# Fitting a nanobody to the protease Prp

How can a small antibody domain cover greasy side chains while accommodating the acids and hydrogen-bonding groups scattered among them? That is the problem posed by this site on the ribosomal processing cysteine protease Prp from Eubacteriales, where helices, strands and loops present methionines and branched hydrocarbons alongside aspartates. The structures and binding effects described here are all predicted by computation, and none has been measured.

Target sequence: MIKAVFAVKGEKFIGFTVKGHSGYAESGNDIICAGVSSALMLTVNTITDFFSVAADMDIRPDNEGYAKFRLKAPYVDDACTMIKSFYTHLTILEEEYGHIDVRTEQC

Starting nanobody: QWQLVESGGGLVQAGGSLRLSCTASGFTIRNYWMGWYRQTAGNEREWVAFIALGGGTLYADSVKGRFTISRDNAKNTVYLQMNSLKPEDTAVYYCATFSYDNIFTASWGQGTPVTVSS

The predicted pose of the binder on its target:
């Protein structure tokens, strides 16, 4: 099971935490891990390479999979929109394949 | 057959500088996220710095303004320039890369120890 929690301030998506089990499941979950990983990488690459905004990131591969990304204020609209797009993408993967739990938290 | 080899660690006085290198073989670093981590005794590895595919960088709050990650694609090498070193920076430093299909699985180097004396 991959768990994704998106941090929302007002209506702005400002970050996310994604957790998963490393080496978990073979066939079906490999596709899900690949989809989540690819979308997460696209999201972070776009924000860091093209929007030039300040953010924190923490990826911990040694234990259960863990990736956290959080924008710093001011929350630039383009970056927030990209994070919201990632949220929407993961809700679609959740609906199509399961094995993902996607939610939001106000902060 | 992917290998990462860190070098450049050592003993340095507080306020000093070191430059760490991480040379990759078996793959091209241009195509992957690269990062630096550090580990103190009894603790998990702590993320320090990250460089994205287009050259965007992120840093842990504890090292911002003091450390700079960079890469030289022609030498297949990632660097960590560490300035204004503090005793709290004492750790074994590891280079890491991540697969496109699973960012939660990393390939690691063997580490290079850094000791910052007060």

Residues are numbered sequentially along each chain, without an antibody numbering scheme. Each design makes one or more swaps in the template, the best binder so far. CDR1, CDR2 and CDR3 are the binder's variable loops.

## S99N

S99 in CDR3 only grazes target M41. What does asparagine do in its place?

The swap is predicted to be tolerated, and the template stays. N99 finds no lasting partner on the target, which probably explains the lack of effect.

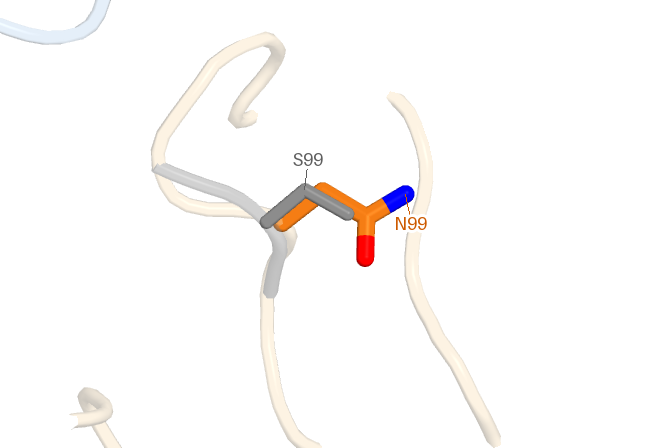
S99N has no target residue near enough to draw; close-ups show the old side chain in gray, the new one in orange and target residues in blue. Each close-up shows one of several predicted models, with close polar atoms joined by dashes; the text follows the consensus of the predictions, so the two can differ.

## G54F

G54 in CDR2 hydrogen-bonds through its backbone to target D49. What happens when it acquires an aromatic ring?

The design ranks level with the template and is set aside. F54 keeps the bond and rests against target D49 and target F50, while binder L53 adds a backbone bond to D49. The ring evidently fits, but the extra contacts bring no predicted gain.

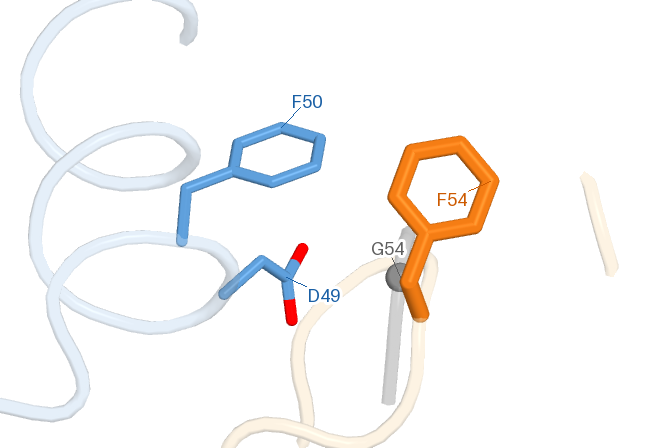
G54F beside target D49 and F50.

## Y100F

Y100 in CDR3 lies against target M41. Does its hydroxyl matter?

Removing it is predicted to be tolerated, leaving the template as it is. F100 still covers M41, though binder W33 loses contact with target M57. The hydroxyl seems dispensable here.

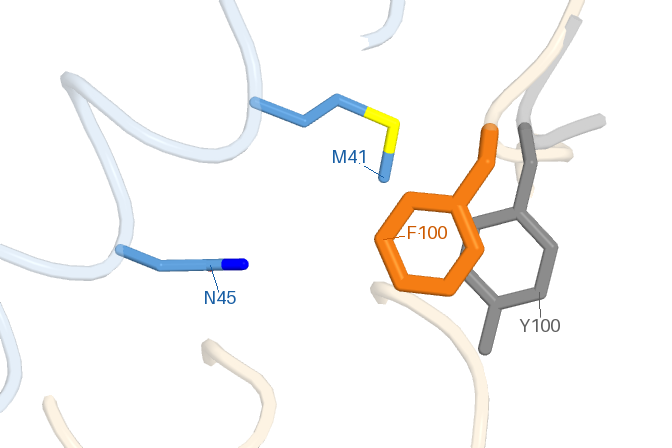
Y100F with target M41 and N45.

## I29V, L58F and F98W

I29 in CDR1 has no steady target partner, L58 in CDR2 meets target T48, A55 and M57, and F98 in CDR3 meets target I59 and P61. How does a design fare with the first made smaller and the others larger?

Its rank is essentially unchanged, and no swap is kept. V29 stays off the interface, F58 inherits the leucine's partners, and W98 retains only I59. Binder F104 reaches target K19, while binder D61 loses its salt bridge to target K72. The effects may be individually small or may cancel.

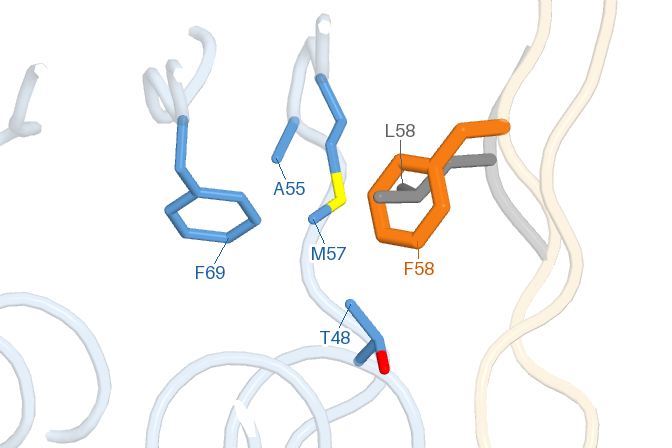
L58F among target T48, A55, M57 and F69.

## I29F and N102K

I29 makes no lasting target contact, and N102 in CDR3 merely brushes target C33 and S37. What follows from enlarging both?

The pair is predicted to be neutral and is not adopted. F29 remains unengaged. The K102 backbone bonds to S37, while binder I103 gives up its own bond there and meets target I2, V18 and V36. Binder L58 and F98 lose some packing, so contacts appear to be traded.

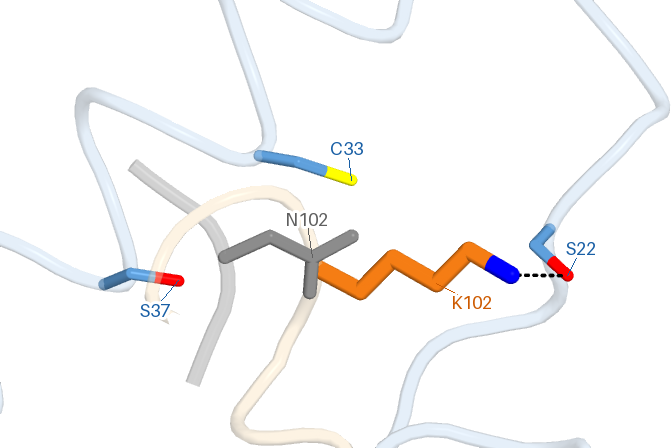
N102K near target S22, C33 and S37.

## A52L and L58F

In CDR2, A52 scarcely reaches target N45, T48 and D49, while L58 sits on target T48, A55 and M57. How does this patch respond to more hydrophobic bulk?

The combination is predicted to be advantageous and becomes the template. L52 packs against T48 and M57, F58 adds target D56 to the leucine's contacts, and binder F50 reaches target I59. Binder G56 loses its bond to D49, and binder D61 loses both a repulsion from D56 and a salt bridge to target K72. Fuller burial of M57 and its surroundings is a plausible reason, although neither swap is tested alone.

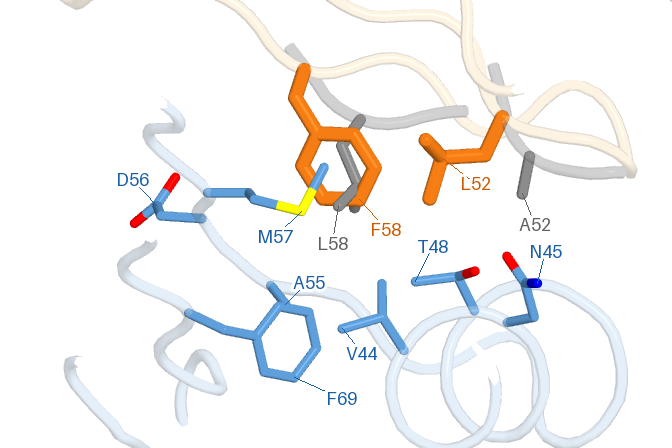
A52L and L58F with target residues including T48, A55, D56 and M57.

## S99A, Y100M and F104H

In CDR3, S99 grazes target M41, while Y100 covers it and shares a backbone bond with target S38. F104 contacts target V18, C33 and G65 and bonds to the backbone of target D62. What comes of changing all three?

The design ranks far lower and is dropped. A99 and M100 remain by M41, and H104 meets target V18, K19 and G65, but both backbone bonds disappear, along with some framework and CDR2 packing. Polar histidine may suit the phenylalanine's niche poorly, though any of the swaps could contribute.

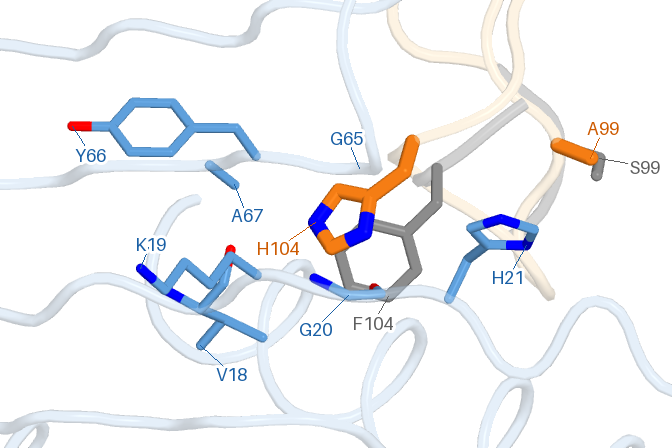
F104H and S99A with target residues including V18, K19 and G65.

## G54Y and F104G

G54 bonds to target D49, while F104 lies against target V18, C33 and G65 and bonds to target D62. What if CDR2 gains a ring and CDR3 gives one up?

This is predicted to be severely damaging, so the template stands. Y54 rests on target D49 and F50 without the backbone bond, and G104 only skims the target. Since a ring at 54 is tolerated in G54F, the space vacated at 104 is the likelier cause, although the design does not isolate it.

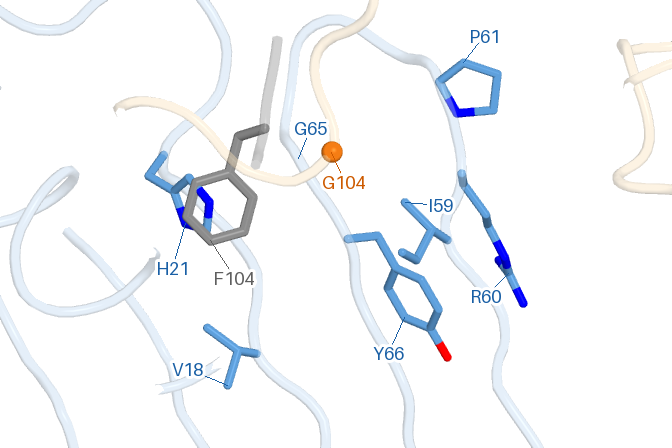
F104G with target residues including V18, P61, G65 and Y66.

## F50I

Binder F50 in CDR2 rests on target M57 and I59. Does this position need a ring?

Apparently not: the design ranks about the same, and the template is retained. I50 contacts M57 but no longer I59, suggesting that the ring's extra reach contributes little.

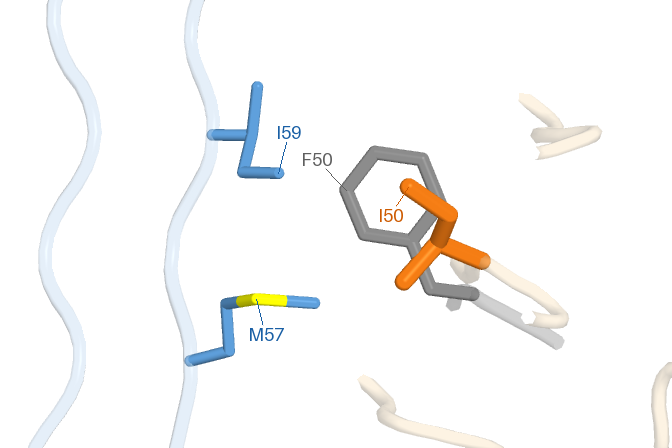
Binder swap F50I beside target M57 and I59.

## F58Q

F58 spreads across target T48, A55, D56 and M57. How does a polar amide compare?

Glutamine ranks lower, and F58 stays. Q58 hydrogen-bonds to the A55 backbone but packs only against M57. Binder W47 loses its contacts with target M57 and D58, and binder K64 its salt bridge to D56. The new bond probably cannot repay the lost packing and the cost of stripping water from an amide.

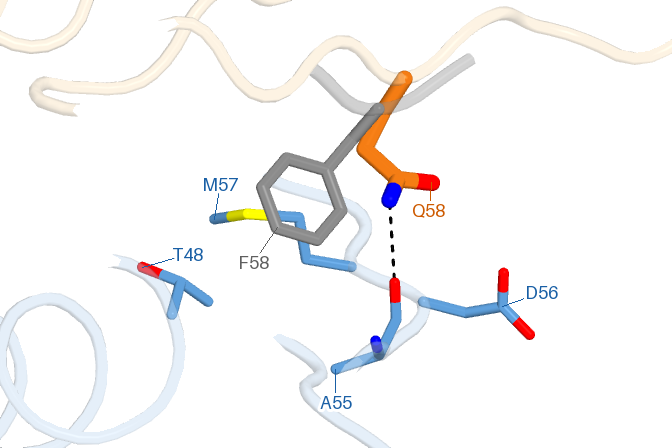
F58Q with target T48, A55, D56 and M57.

## F50L, F98L and Y100F

Binder F50 touches target M57 and I59, F98 touches target I59 and P61, and Y100 engages target S38 and M41. What results from trimming each?

Together the swaps are predicted to be damaging and are discarded. Both leucines keep only I59, while F100 preserves the tyrosine's contacts. The salt bridge from binder K64 to target D56 also goes. Thinner coverage of M57 and P61 may be responsible, with F98L a suspect because the other positions tolerate trimming on their own.

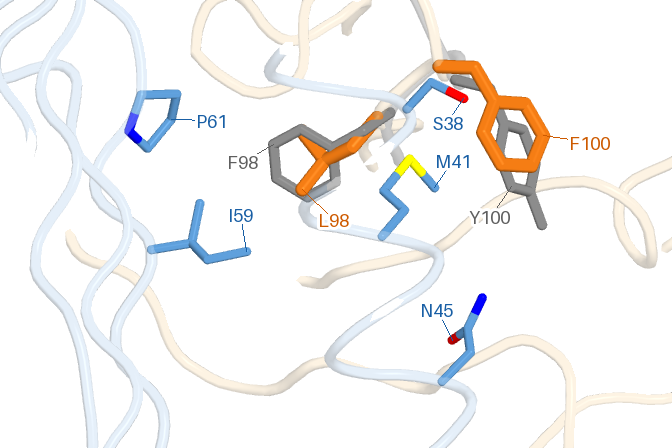
Y100F and F98L with target S38, M41, N45, I59 and P61.

## G56Q

G56 in CDR2 has no steady target contact in this template. What difference does a glutamine make?

The design ranks higher and takes over as the template. Q56 packs against target T48 and hydrogen-bonds to its backbone. Binder Y100 gains a bond to target N45, although binder W33 and W47 shed some packing. The benefit likely comes from a side chain long enough to reach the helix from a previously idle position.

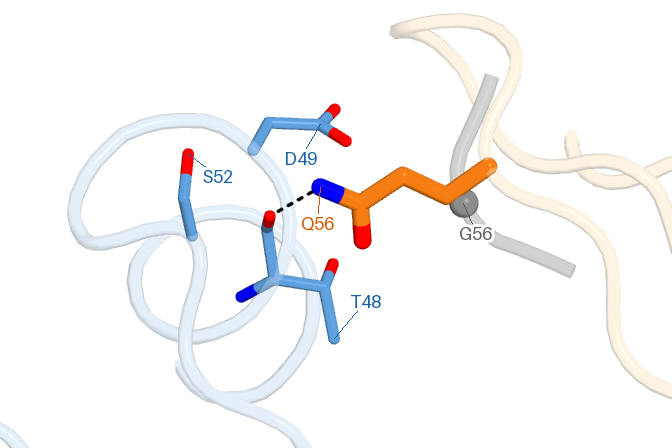
G56Q near target T48, D49 and S52.

## F50L and F58L

Binder F50 contacts target M57 and I59, whereas F58 now packs only against M57. Can leucines stand in for both?

They are predicted to be tolerated, without displacing the template. L50 hardly reaches the target, L58 holds on to M57, and binder F104 picks up target Y66. Set beside F58Q, this suggests that position 58 depends more on hydrophobic character than on a ring.

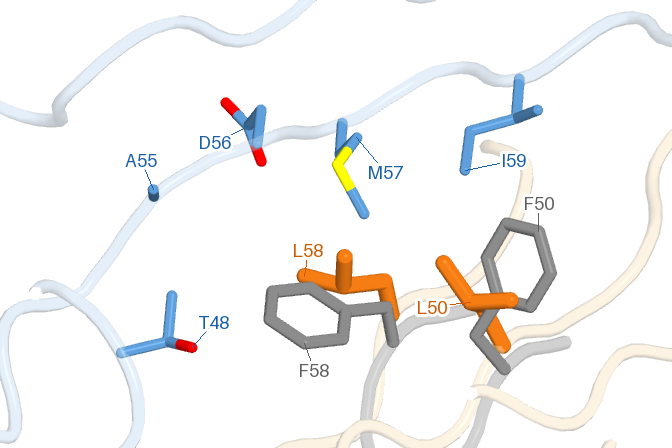
F58L and F50L with target T48, A55, D56, M57 and I59.

## F50I, Y100V and D101T

Binder F50 meets target M57 and I59, Y100 covers target M41 and bonds to target S38 and N45, and D101 lies against target A34. How do compact, branched residues perform here?

The trio is predicted to be advantageous and is carried forward as the template. I50 makes only glancing contact, V100 keeps M41 and the S38 backbone bond, and T101 stays on A34. Binder W33 regains target L40 and binder W47 packs against target M57 and D58, though Q56 loses its hydrogen bond. Smaller neighbours may let the tryptophans settle, and removing a charge beside A34 may help, but no single swap can be credited.

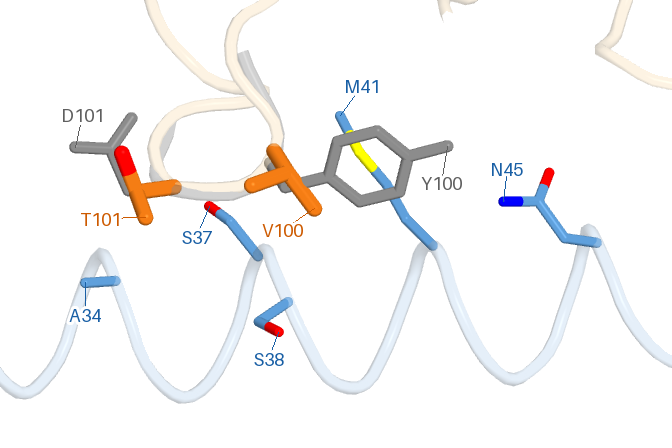
Y100V and D101T with target A34, S37, S38, M41 and N45.

## T105E

T105 in CDR3 lightly brushes target P61 and D62. What is the effect of an acid here?

The rank hardly moves, and T105 is kept. E105 stays just as marginal, while binder F104 loses target G20. The glutamate can probably remain in water, clear of the charge on D62.

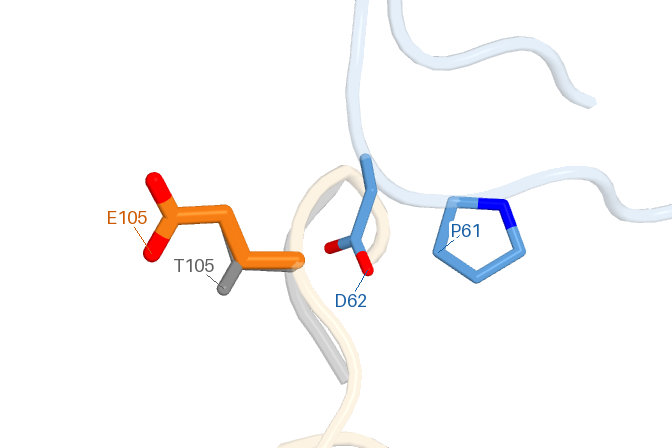
T105E near target P61 and D62.

## L53K, F104L and T105N

L53 in CDR2 leans on target N45, and T105 skims target P61 and D62. F104 now nestles among target I2, V18, K19, G20, C33 and G65, with a backbone bond to D62. Where does swapping all three leave the design?

It ranks below the template and is dropped. K53 keeps N45 and forms a salt bridge with target D49, binder R45 forms one with D62, and N105 remains peripheral. However, L104 meets only target G65 and Y66, and hydrogen bonds to D62 vanish at binder positions 104, 106 and 108. These losses seem to outweigh the new charge pairs.

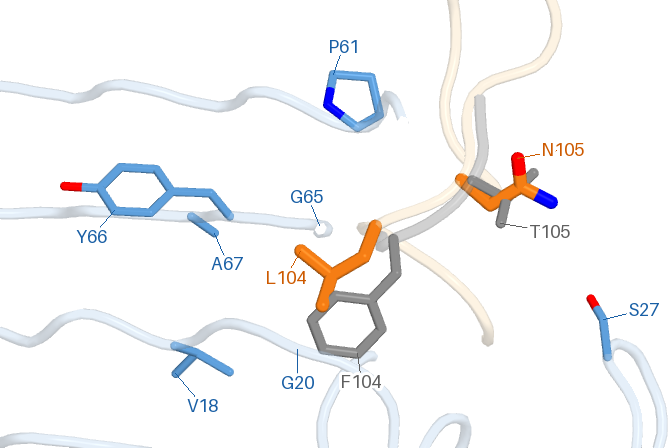
F104L and T105N with target residues including V18, P61, G65 and Y66.

## F104L

F104 occupies the pocket lined by target I2, V18, K19, G20, C33 and G65. What does leucine do there as the only swap?

It is predicted to be damaging, so phenylalanine remains. L104 preserves the backbone bond to target D62 but packs only against target G65 and Y66, and binder K64 loses its salt bridge to target D56. With the backbone bond intact, poorer filling of the pocket is the likely cause.

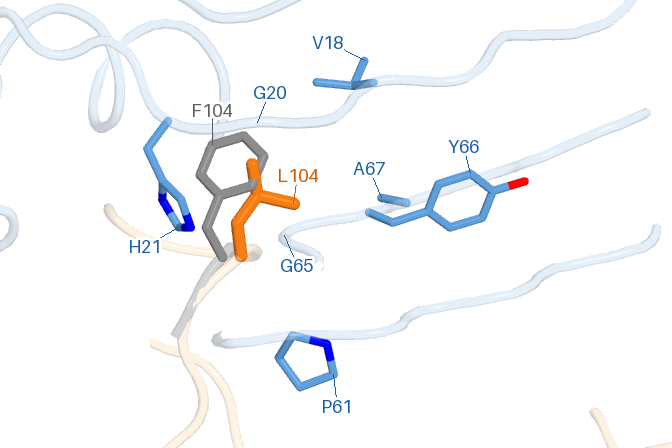
F104L with target residues including V18, G20, G65 and Y66.

## G54R

The G54 backbone bonds to target D49. How does a positive side chain fare beside that acid?

Arginine is predicted to be tolerated but is not retained. R54 lies against D49 with neither a salt bridge nor the original bond. Opposite charges can be neighbours without pairing, perhaps because water competes for both.

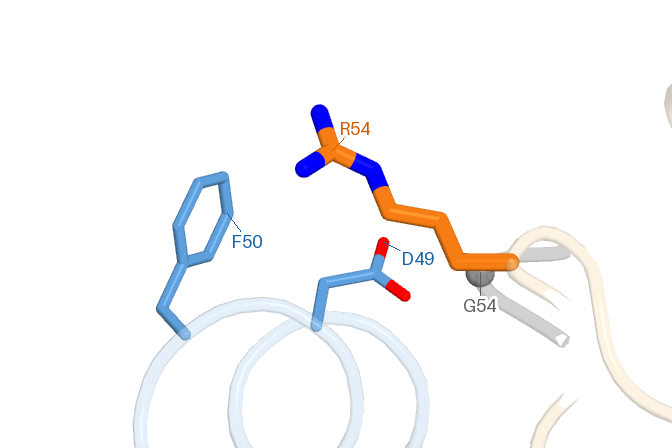
G54R beside target D49 and F50.

## A106E

A106 in CDR3 sits against target P61, and its backbone bonds to target D62. What does glutamate bring to this position?

The design ranks far lower, and the template holds. E106 keeps P61 but loses the bond. Binder F104 trades target I2, G20 and C33 for target Y66 and A67. Extra bulk, repulsion from D62 or both may shift the loop and unseat the ring.

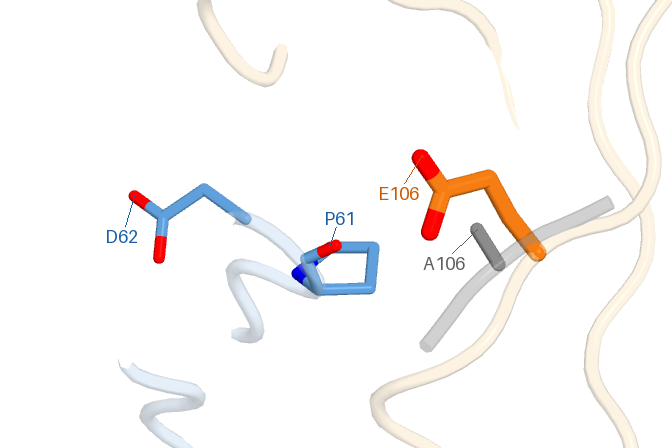
A106E beside target P61 and D62.

## The resulting nanobody

The best design overall carries F50I, A52L, G56Q, L58F, Y100V and D101T. It ranks far higher than the starting nanobody, and its interface is predicted with confidence.

Final sequence: QWQLVESGGGLVQAGGSLRLSCTASGFTIRNYWMGWYRQTAGNEREWVAIILLGGQTFYADSVKGRFTISRDNAKNTVYLQMNSLKPEDTAVYYCATFSVTNIFTASWGQGTPVTVSS

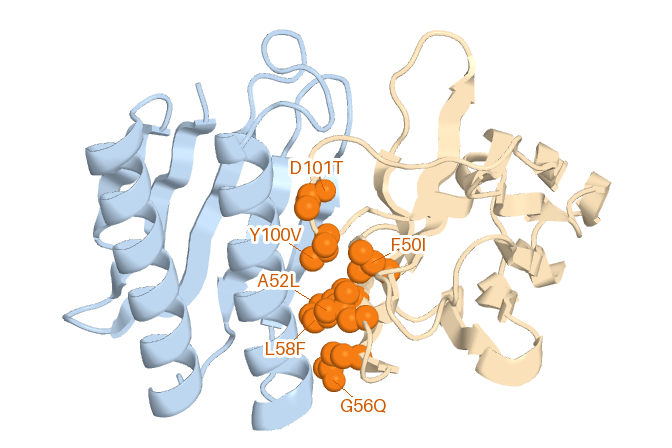
The whole final complex, with the target in pale blue, the binder in pale orange and side chains that differ from the start as orange spheres.

## What Prp wants from a binder

In CDR3, the predictions favor phenylalanine at 104, filling the pocket around target V18 and C33, and a small residue such as alanine at 106. F98 covers target I59 and P61. Compact, uncharged residues serve at 100 and 101, with the backbone bond from 100 to target S38 preserved.

In CDR2, they favor hydrophobic side chains at 52 and 58 over target T48 and M57, plus a glutamine at 56 that reaches T48. Binder W33, Y37, W47, I103 and W108 also carry the modelled interface, although no swap tests them. Binder position 50 needs no ring, and 54, 99 and 105 accept the single swaps tried without predicted gain.

The predictions argue against shrinking the ring at 104, putting a polar amide at 58 or placing glutamate at 106. They also caution against giving up hydrophobic packing for an added hydrogen bond or salt bridge.